Redesigning a nanobody against ClpS, one variant at a time

The target here is ClpS, a Clp protease protein from a Lentimicrobiaceae bacterium, and the binder is a nanobody. The site poses a mixed chemical problem: a helix, a loop and a strand lie side by side, offering greasy patches, polar side chains, charged groups and exposed backbone. A binder has to satisfy the polar groups while still covering the greasy ones. Every structure and every binding outcome described below was computed, and none was measured.

Target sequence: MGTKEKTSVTPEVVEKEADLKNLILYNDDYNTFDFIIDSLVEVCGHDHNQAENCAIIAHHKGKCHIKKGNMDVIRPIYVEMTNRQITVEIV

Starting binder sequence: QVQLVESGGGLVQAGGSLRLSCAASGRTFIINAMGWFRQAPGKEREFVAAIKWSDGSTYYADSVKGRFTISRDNAKNTVYLQMNSLKPEDTAVYYCAALLNPRFSRSEYNYAYWGQGTQVTVSS

Folding the sequences together gives this model.
Amino acid sequence: MGTKEKTSVTPEVVEKEADLKNLILYNDDYNTFDFIIDSLVEVCGHDHNQAENCAIIAHHKGKCHIKKGNMDVIRPIYVEMTNRQITVEIV
Amino acid sequence: QVQLVESGGGLVQAGGSLRLSCAASGRTFIINAMGWFRQAPGKEREFVAAIKWSDGSTYYADSVKGRFTISRDNAKNTVYLQMNSLKPEDTAVYYCAALLNPRFSRSEYNYAYWGQGTQVTVSS
């Protein structure tokens, strides 16, 4: 869909790469490993292997990219993760 | 959940003053900073000021430094924005916002909760 092809279709929001946001998980000393993994699965939609890998990366490297998407997708996830007192950032 | 309610907006002549208030309620213990953003007609929302819960550090946009002061009532979950020497370009809807992330940010994207906004109009 793009700017050139809006004339013949139902209205639909076309997601552009420039509009995509990134959700970053940061390491913290407060939450258990299992709680972070469970939250990544429950809130971010990770499978268990992805969630475990991200938690390990955040633990060892300080941060891990956990999701990319438009703000409609990212913001509810960001809010819930921060409500759980998990340190995440939208970039 | 956290709820934010702004008050104190209104109409004032250039050179005048207004004091905005933002009361937080609900799970306020998860808040790490509170601040103010504003949006003028036809413009993007911009950062105005914020105060951190941990050490009381304050942050200001360059356009308001020296004129606006953000403060916090430690006995209440309320922040204030004292706006002095108001100019017509300060006219905007002012939004209170809460940052739950312990990493401080001026980016509106990282503020999890928002008030409904209060109109400030500065006449020339």

Residues are numbered sequentially along each chain. On the target, the helix contributes M71, R75, Y78, V79, T82 and N83, the loop Q85, I86 and T87, and the strands Y26, V88, E89 and I90. The starting binder met them mostly through its CDR3 loop, with help from CDR1. Each variant was built on the best design so far, called the reference.

The first variant carried R27M in CDR1 and L100G in CDR3. So here's the deal with it: it was predicted to bind the target about as well as the reference, which stayed in place. The binder's R27 had hydrogen-bonded to the backbone of the target's N83, and L100 had packed on T82 and N83. M27 and G100 kept only faint contact. Probably neither original side chain was contributing much, though a gain from one could have hidden a loss from the other.

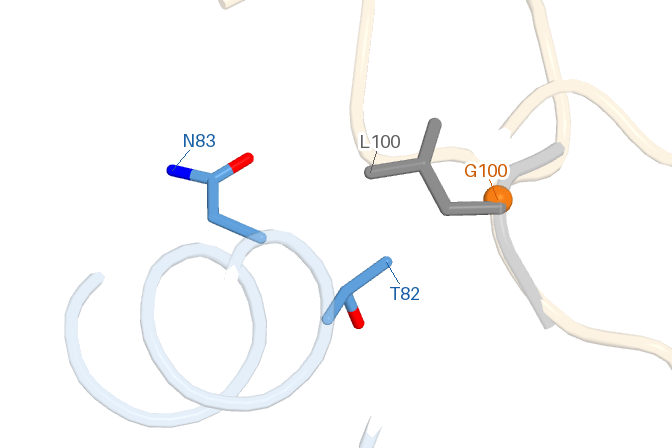
Close-up of L100G, with the old side chain in gray, the new one in orange and the target's T82 and N83 in blue. Only one of the repeated predictions is pictured each time, with dashes for its possible hydrogen bonds; the description keeps to bonds found in a majority of the models.

The next variant paired R103W with Y113W, both in CDR3. If it went ahead, the reference was expected to remain by far the better binder, so it was kept. R103 had packed on the target's Y26 and T87, while Y113 had packed on N83 and hydrogen-bonded to it. The modelled variant had no dependable placement on the target, so its new contacts can't be read. Two bulky tryptophans may have been too large for this surface, but the pair can't be separated.

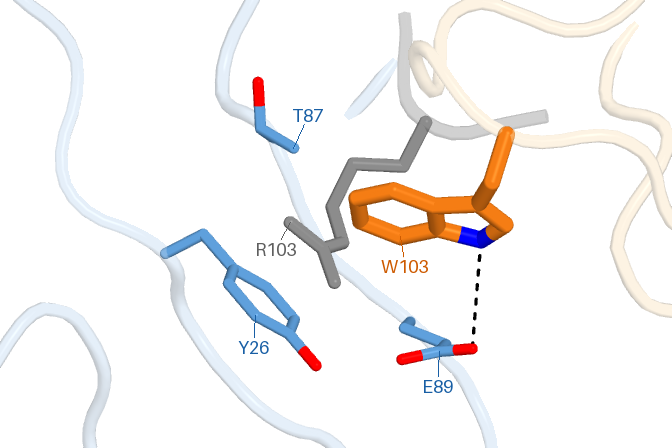
Close-up of R103W, with the target's Y26, T87 and E89.

I30Y in CDR1 was then combined with N110P in CDR3. Within the binder, this change was predicted to decrease affinity for the target greatly, and the reference stood. I30 had packed on the target's Q85. N110 had bonded to Y78 through its own backbone and to the backbone of I90 through its side chain. No reliable pose emerged for the variant. Proline has no side-chain amide to replace asparagine's, a likely part of the problem, though I30Y may have contributed.

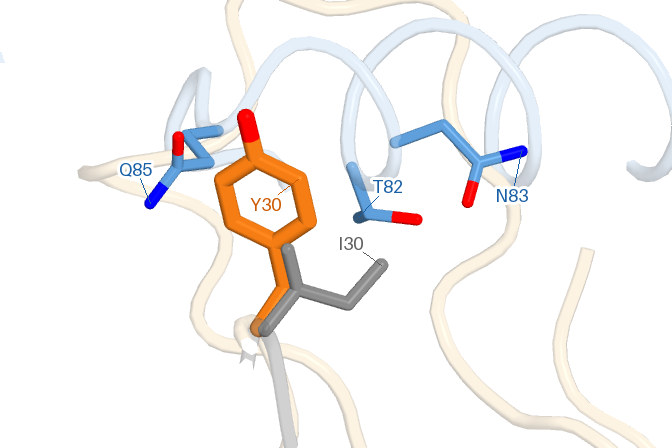
Close-up of I30Y, laid onto the earlier design's pose, with the target's T82, N83 and Q85.

Two CDR3 replacements followed together, L100N and N110Q. Against the reference, this variant was predicted to win on affinity by a large margin, and it became the new reference. L100 had only packed on the target. N100 hydrogen-bonded to T82 and N83 with its side chain and to Q85 with its backbone, while still packing on T82. Q110 kept both bonds that N110 had made. Elsewhere, the binder's I30 (through its backbone) and N32 gained bonds to Q85, and N101 gained one to Y78, while R27 lost its bond to N83. The polar side chain at 100 plausibly suits this polar patch better, but the two replacements weren't tested apart.

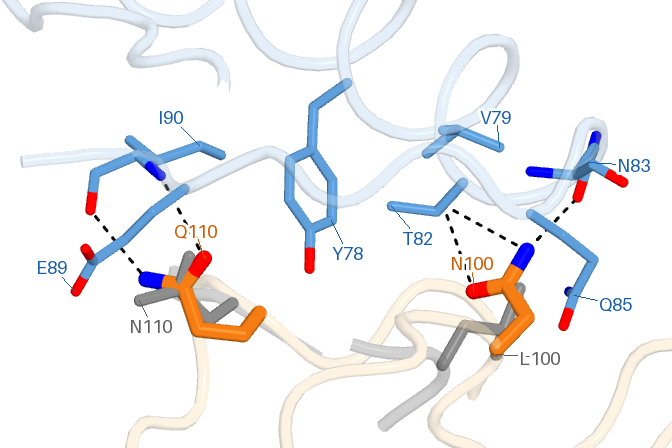
Close-up of L100N and N110Q, with the target's Y78, V79, T82, N83, Q85, E89 and I90.

Y113R came next, alone in CDR3. If it were engineered into this binder, the target was expected to find it a far looser partner, so the reference was unchanged. Y113 had hydrogen-bonded to the target's N83, but R113 made no lasting contact. Bonds from the binder's N32 to Q85 and from R103 to Y26 disappeared too. A long, charged side chain seems a poor substitute for tyrosine's polar ring here.

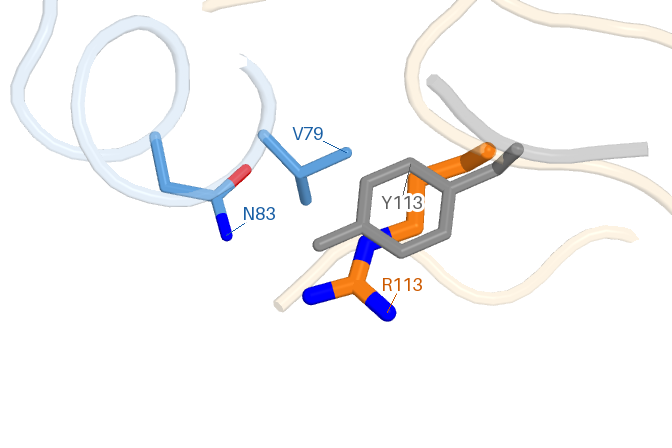
Close-up of Y113R, with the target's V79 and N83.

The following variant joined N101L and P102V, neighbors in CDR3. So here's the deal: it was predicted to bind the target much worse, and it was dropped. N101 had bonded to the target's Y78 and to the backbone of V88 while packing on T82, and P102 had packed on the target's Y30 and Q85. The replacement pair had no trustworthy pose. Leucine's side chain can't hydrogen-bond, which may explain part of the loss, but P102V shares the doubt.

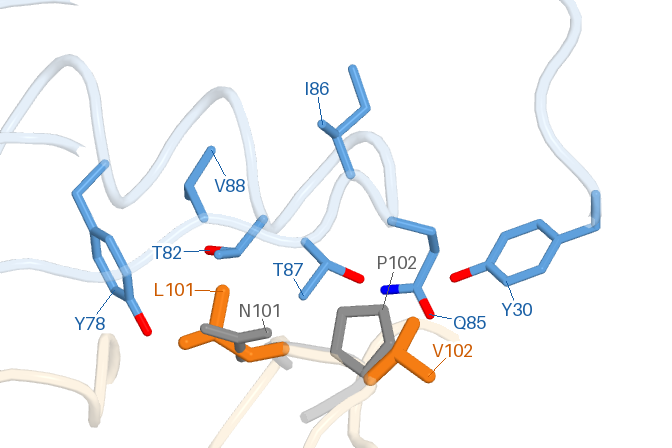
Close-up of N101L and P102V, laid onto the earlier design's pose, with the target's Y30, Y78, T82, Q85, I86, T87 and V88.

Q110G was tried alone. If it went ahead, the reference was expected to remain the better binder, by a clear but not large margin. G110 kept the backbone bond to the target's Y78, but the side-chain bond to the backbone of I90 was gone. Glycine has no side chain to make it, which probably accounts for the loss.

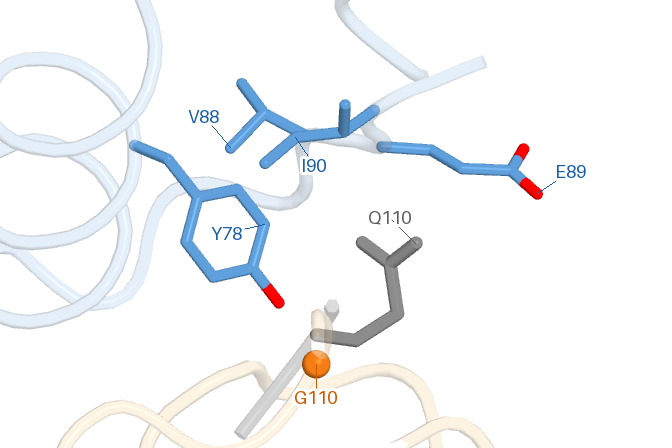
Close-up of Q110G, with the target's Y78, V88, E89 and I90.

N100R and Y113F were then introduced together in CDR3. Within the binder, they were predicted to decrease affinity for the target greatly, and the reference was retained. N100 had bonded to the target's T82, N83 and Q85, and Y113 to N83. The variant's placement was too uncertain to interpret. Phenylalanine lacks the hydroxyl that tyrosine has, and arginine is larger than asparagine and charged, so either replacement could have done harm.

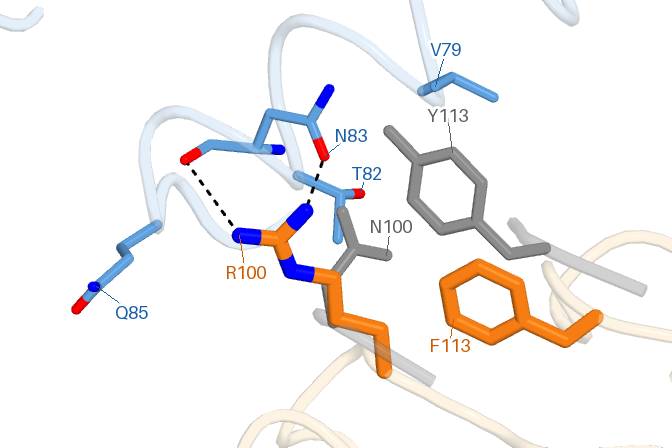
Close-up of N100R and Y113F, with the target's V79, T82, N83 and Q85.

Y109L, a single CDR3 replacement, followed. Against the reference, it was predicted to win on affinity, and it was carried forward. Y109 had packed on the target's M71 and bonded to R75 through its backbone. L109 kept that backbone bond and packed on I90 instead. The binder's Q110 began packing on E89, while A112 lost its backbone bond to R75. Leucine is greasy and may simply suit the greasy I90.

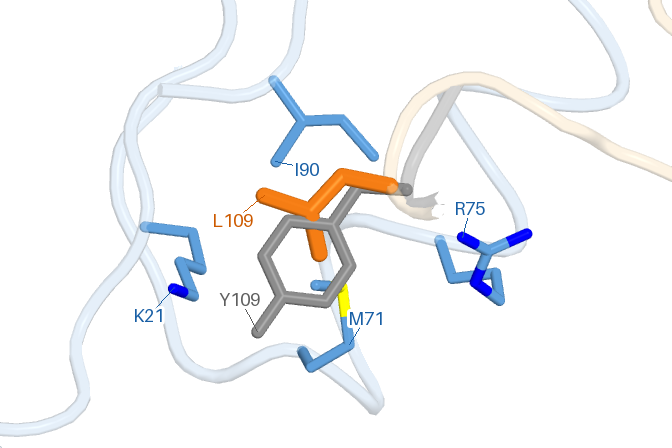
Close-up of Y109L, with the target's K21, M71, R75 and I90.

P102I was also tested alone. If it were engineered into this binder, the target was expected to find it a much looser partner, so it was set aside. P102 had packed on the target's Y30 and Q85, whereas I102 packed on T87. Bonds to Q85 from the binder's N32 and from the backbone of N100 vanished, as did R103's bond to Y26. Isoleucine is greasy too, so the loss may reflect proline's stiffness helping to hold the loop in place.

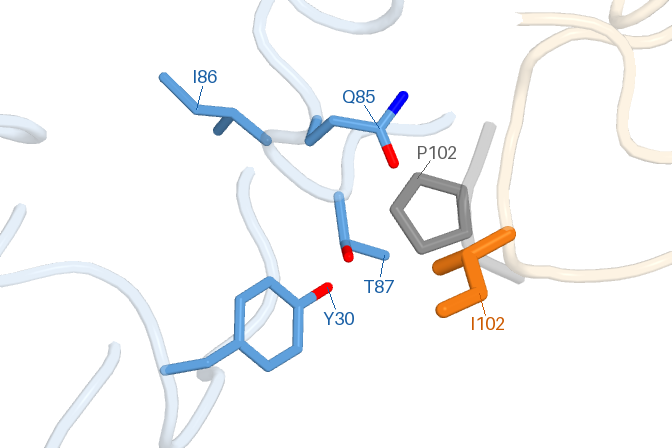
Close-up of P102I, with the target's Y30, Q85, I86 and T87.

In CDR1, I30T was the only replacement. So here's the deal: it was predicted to bind about as well as the reference, which remained. I30 had packed on the target's N83 and bonded to Q85 through its backbone. T30 lost the packing but kept the bond, which doesn't depend on the side chain. The binder's P102 gained packing on I86, while N100 lost its bond to T82.

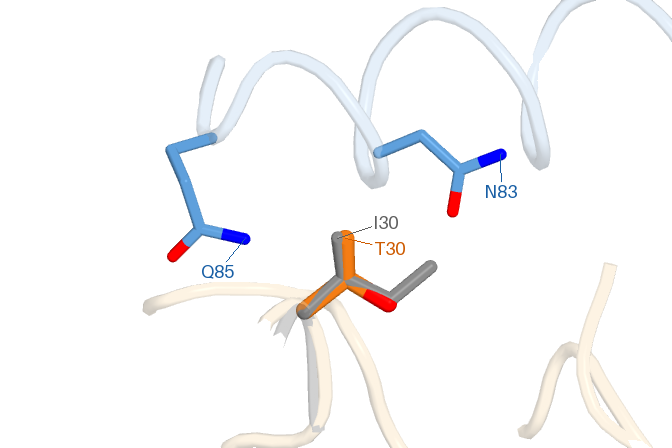
Close-up of I30T, the old binder laid onto the new pose, with the target's N83 and Q85.

P102F and Q110K were combined in CDR3. If they went ahead, the reference was expected to remain by far the better binder, and it stayed. P102 had packed on the target's Y30 and Q85. Q110 had bonded to Y78 and I90 and packed on E89. The model found no convincing pose for the pair. Lysine's positive charge, opposite to that of E89, brought no visible rescue, and phenylalanine's bulk at 102 may have been a burden.

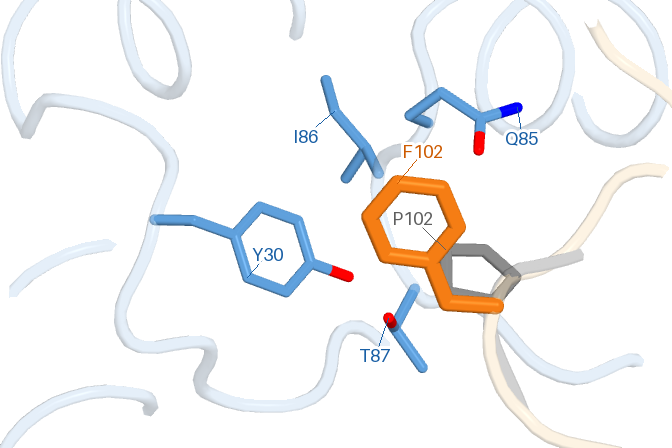
Close-up of P102F, laid onto the earlier design's pose, with the target's Y30, Q85, I86 and T87.

I30K was next paired with R103M. Within the binder, the change was predicted to decrease affinity for the target, so neither replacement was kept. K30 packed on the target's N83 and bonded to its backbone, but the backbone bond to Q85 was lost. R103 had packed on Y26 and T87, bonded to Y26 and formed a salt bridge with E89. M103 only packed, on T87 and E89. Losing a positive charge beside an acidic residue is a likely cost, though I30K may have added to it.

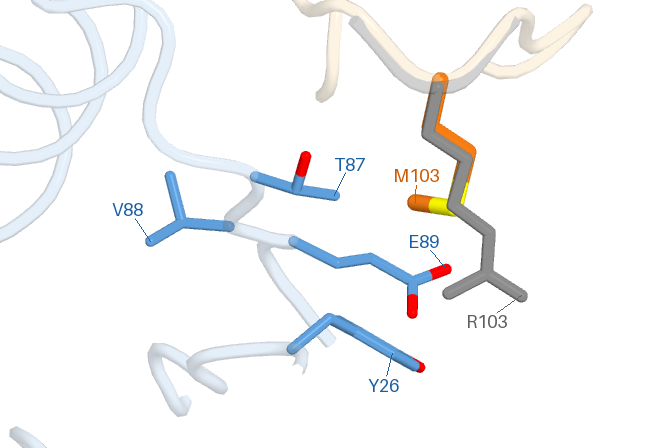
Close-up of R103M, with the target's Y26, T87, V88 and E89.

N100T and N101Y changed two neighboring asparagines in CDR3. Against the reference, the variant was predicted to lose heavily on affinity, and the reference held. N100 had bonded to the target's T82, N83 and Q85, and N101 to Y78 and the backbone of V88. No firm pose was found. Neither new side chain carries asparagine's amide, which may matter, but the two effects can't be divided.

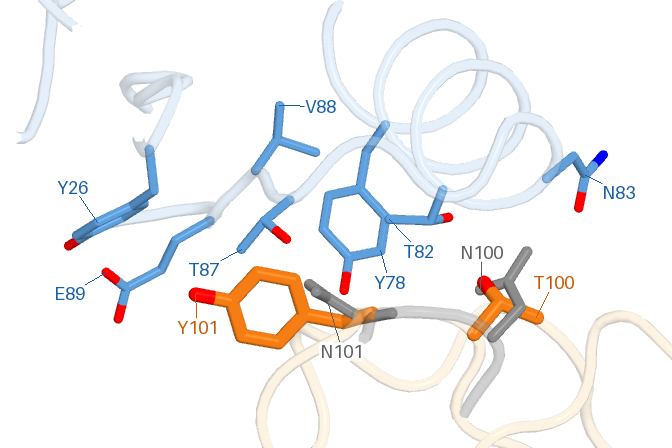
Close-up of N100T and N101Y, laid onto the earlier design's pose, with the target's Y26, Y78, T82, N83, T87, V88 and E89.

R27N in CDR1 was combined with S105T in CDR3. If they were engineered into this binder, the target was expected to find it a tighter partner, and the variant became the reference. The contacts don't explain why. R27 had only grazed the target's N83, S105 had touched nothing, and neither replacement made a steady contact. Elsewhere, the binder's P102 gained packing on I86 and L109 on M71, while R103 lost its bond to Y26.

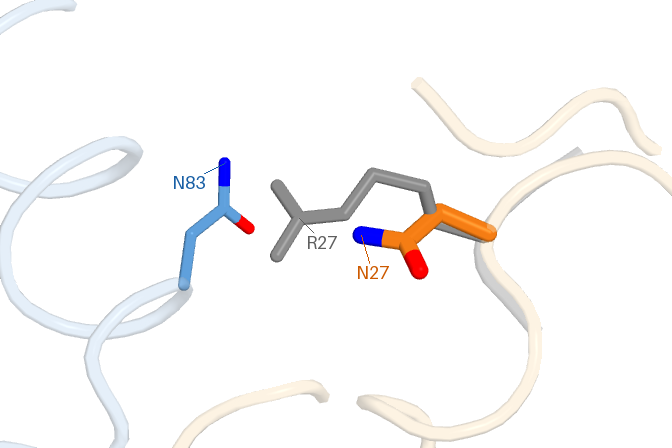
Close-up of R27N, with the target's N83.

N100S and R103P were then made together in CDR3. So here's the deal: the variant was predicted to bind the target much worse, and the reference was not replaced. S100 only grazed the target's T82, losing the bonds N100 had made to T82, N83 and Q85. P103 lost the packing on Y26. The binder's N32 also lost its bond to Q85. Serine is shorter than asparagine and may not reach, but R103P could be equally to blame.

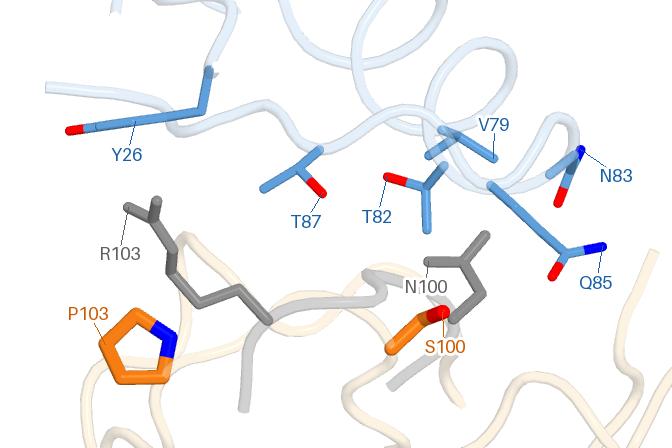
Close-up of N100S and R103P, with the target's Y26, V79, T82, N83, Q85 and T87.

The best design overall was therefore the one that added R27N and S105T to L100N, N110Q and Y109L. It was predicted to bind far better than the starting binder, with a confidently modelled interface.

Final binder sequence: QVQLVESGGGLVQAGGSLRLSCAASGNTFIINAMGWFRQAPGKEREFVAAIKWSDGSTYYADSVKGRFTISRDNAKNTVYLQMNSLKPEDTAVYYCAALNNPRFTRSELQYAYWGQGTQVTVSS

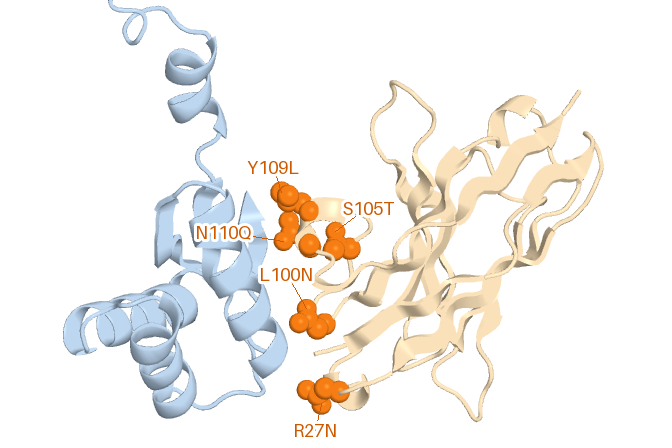
The whole final complex, with the target in pale blue, the binder in pale orange and the side chains that differ from the start as orange spheres.

What the predictions favor is a CDR3 that answers this site's polar groups precisely and covers its greasy ones modestly. At 100, asparagine serves T82, N83 and Q85; arginine, threonine and serine all accompanied large losses, though always with a second replacement. Asparagine at 101 appears to serve Y78 and V88, with the same caveat. Proline at 102 is better supported, since isoleucine alone was costly. Position 110 wants a side chain that can bond to the backbone of I90, as the loss with glycine alone suggests. Tyrosine at 113 suits N83, and arginine there is best avoided. Leucine is favored over tyrosine at 109, near M71 and I90. Arginine at 103 seems worth keeping near Y26 and E89, although it was never tested alone. Position 30 looks more tolerant, at least of threonine, because its backbone makes the bond to Q85. The benefit of R27N with S105T remains unexplained, and should be treated as an observation, not a rule.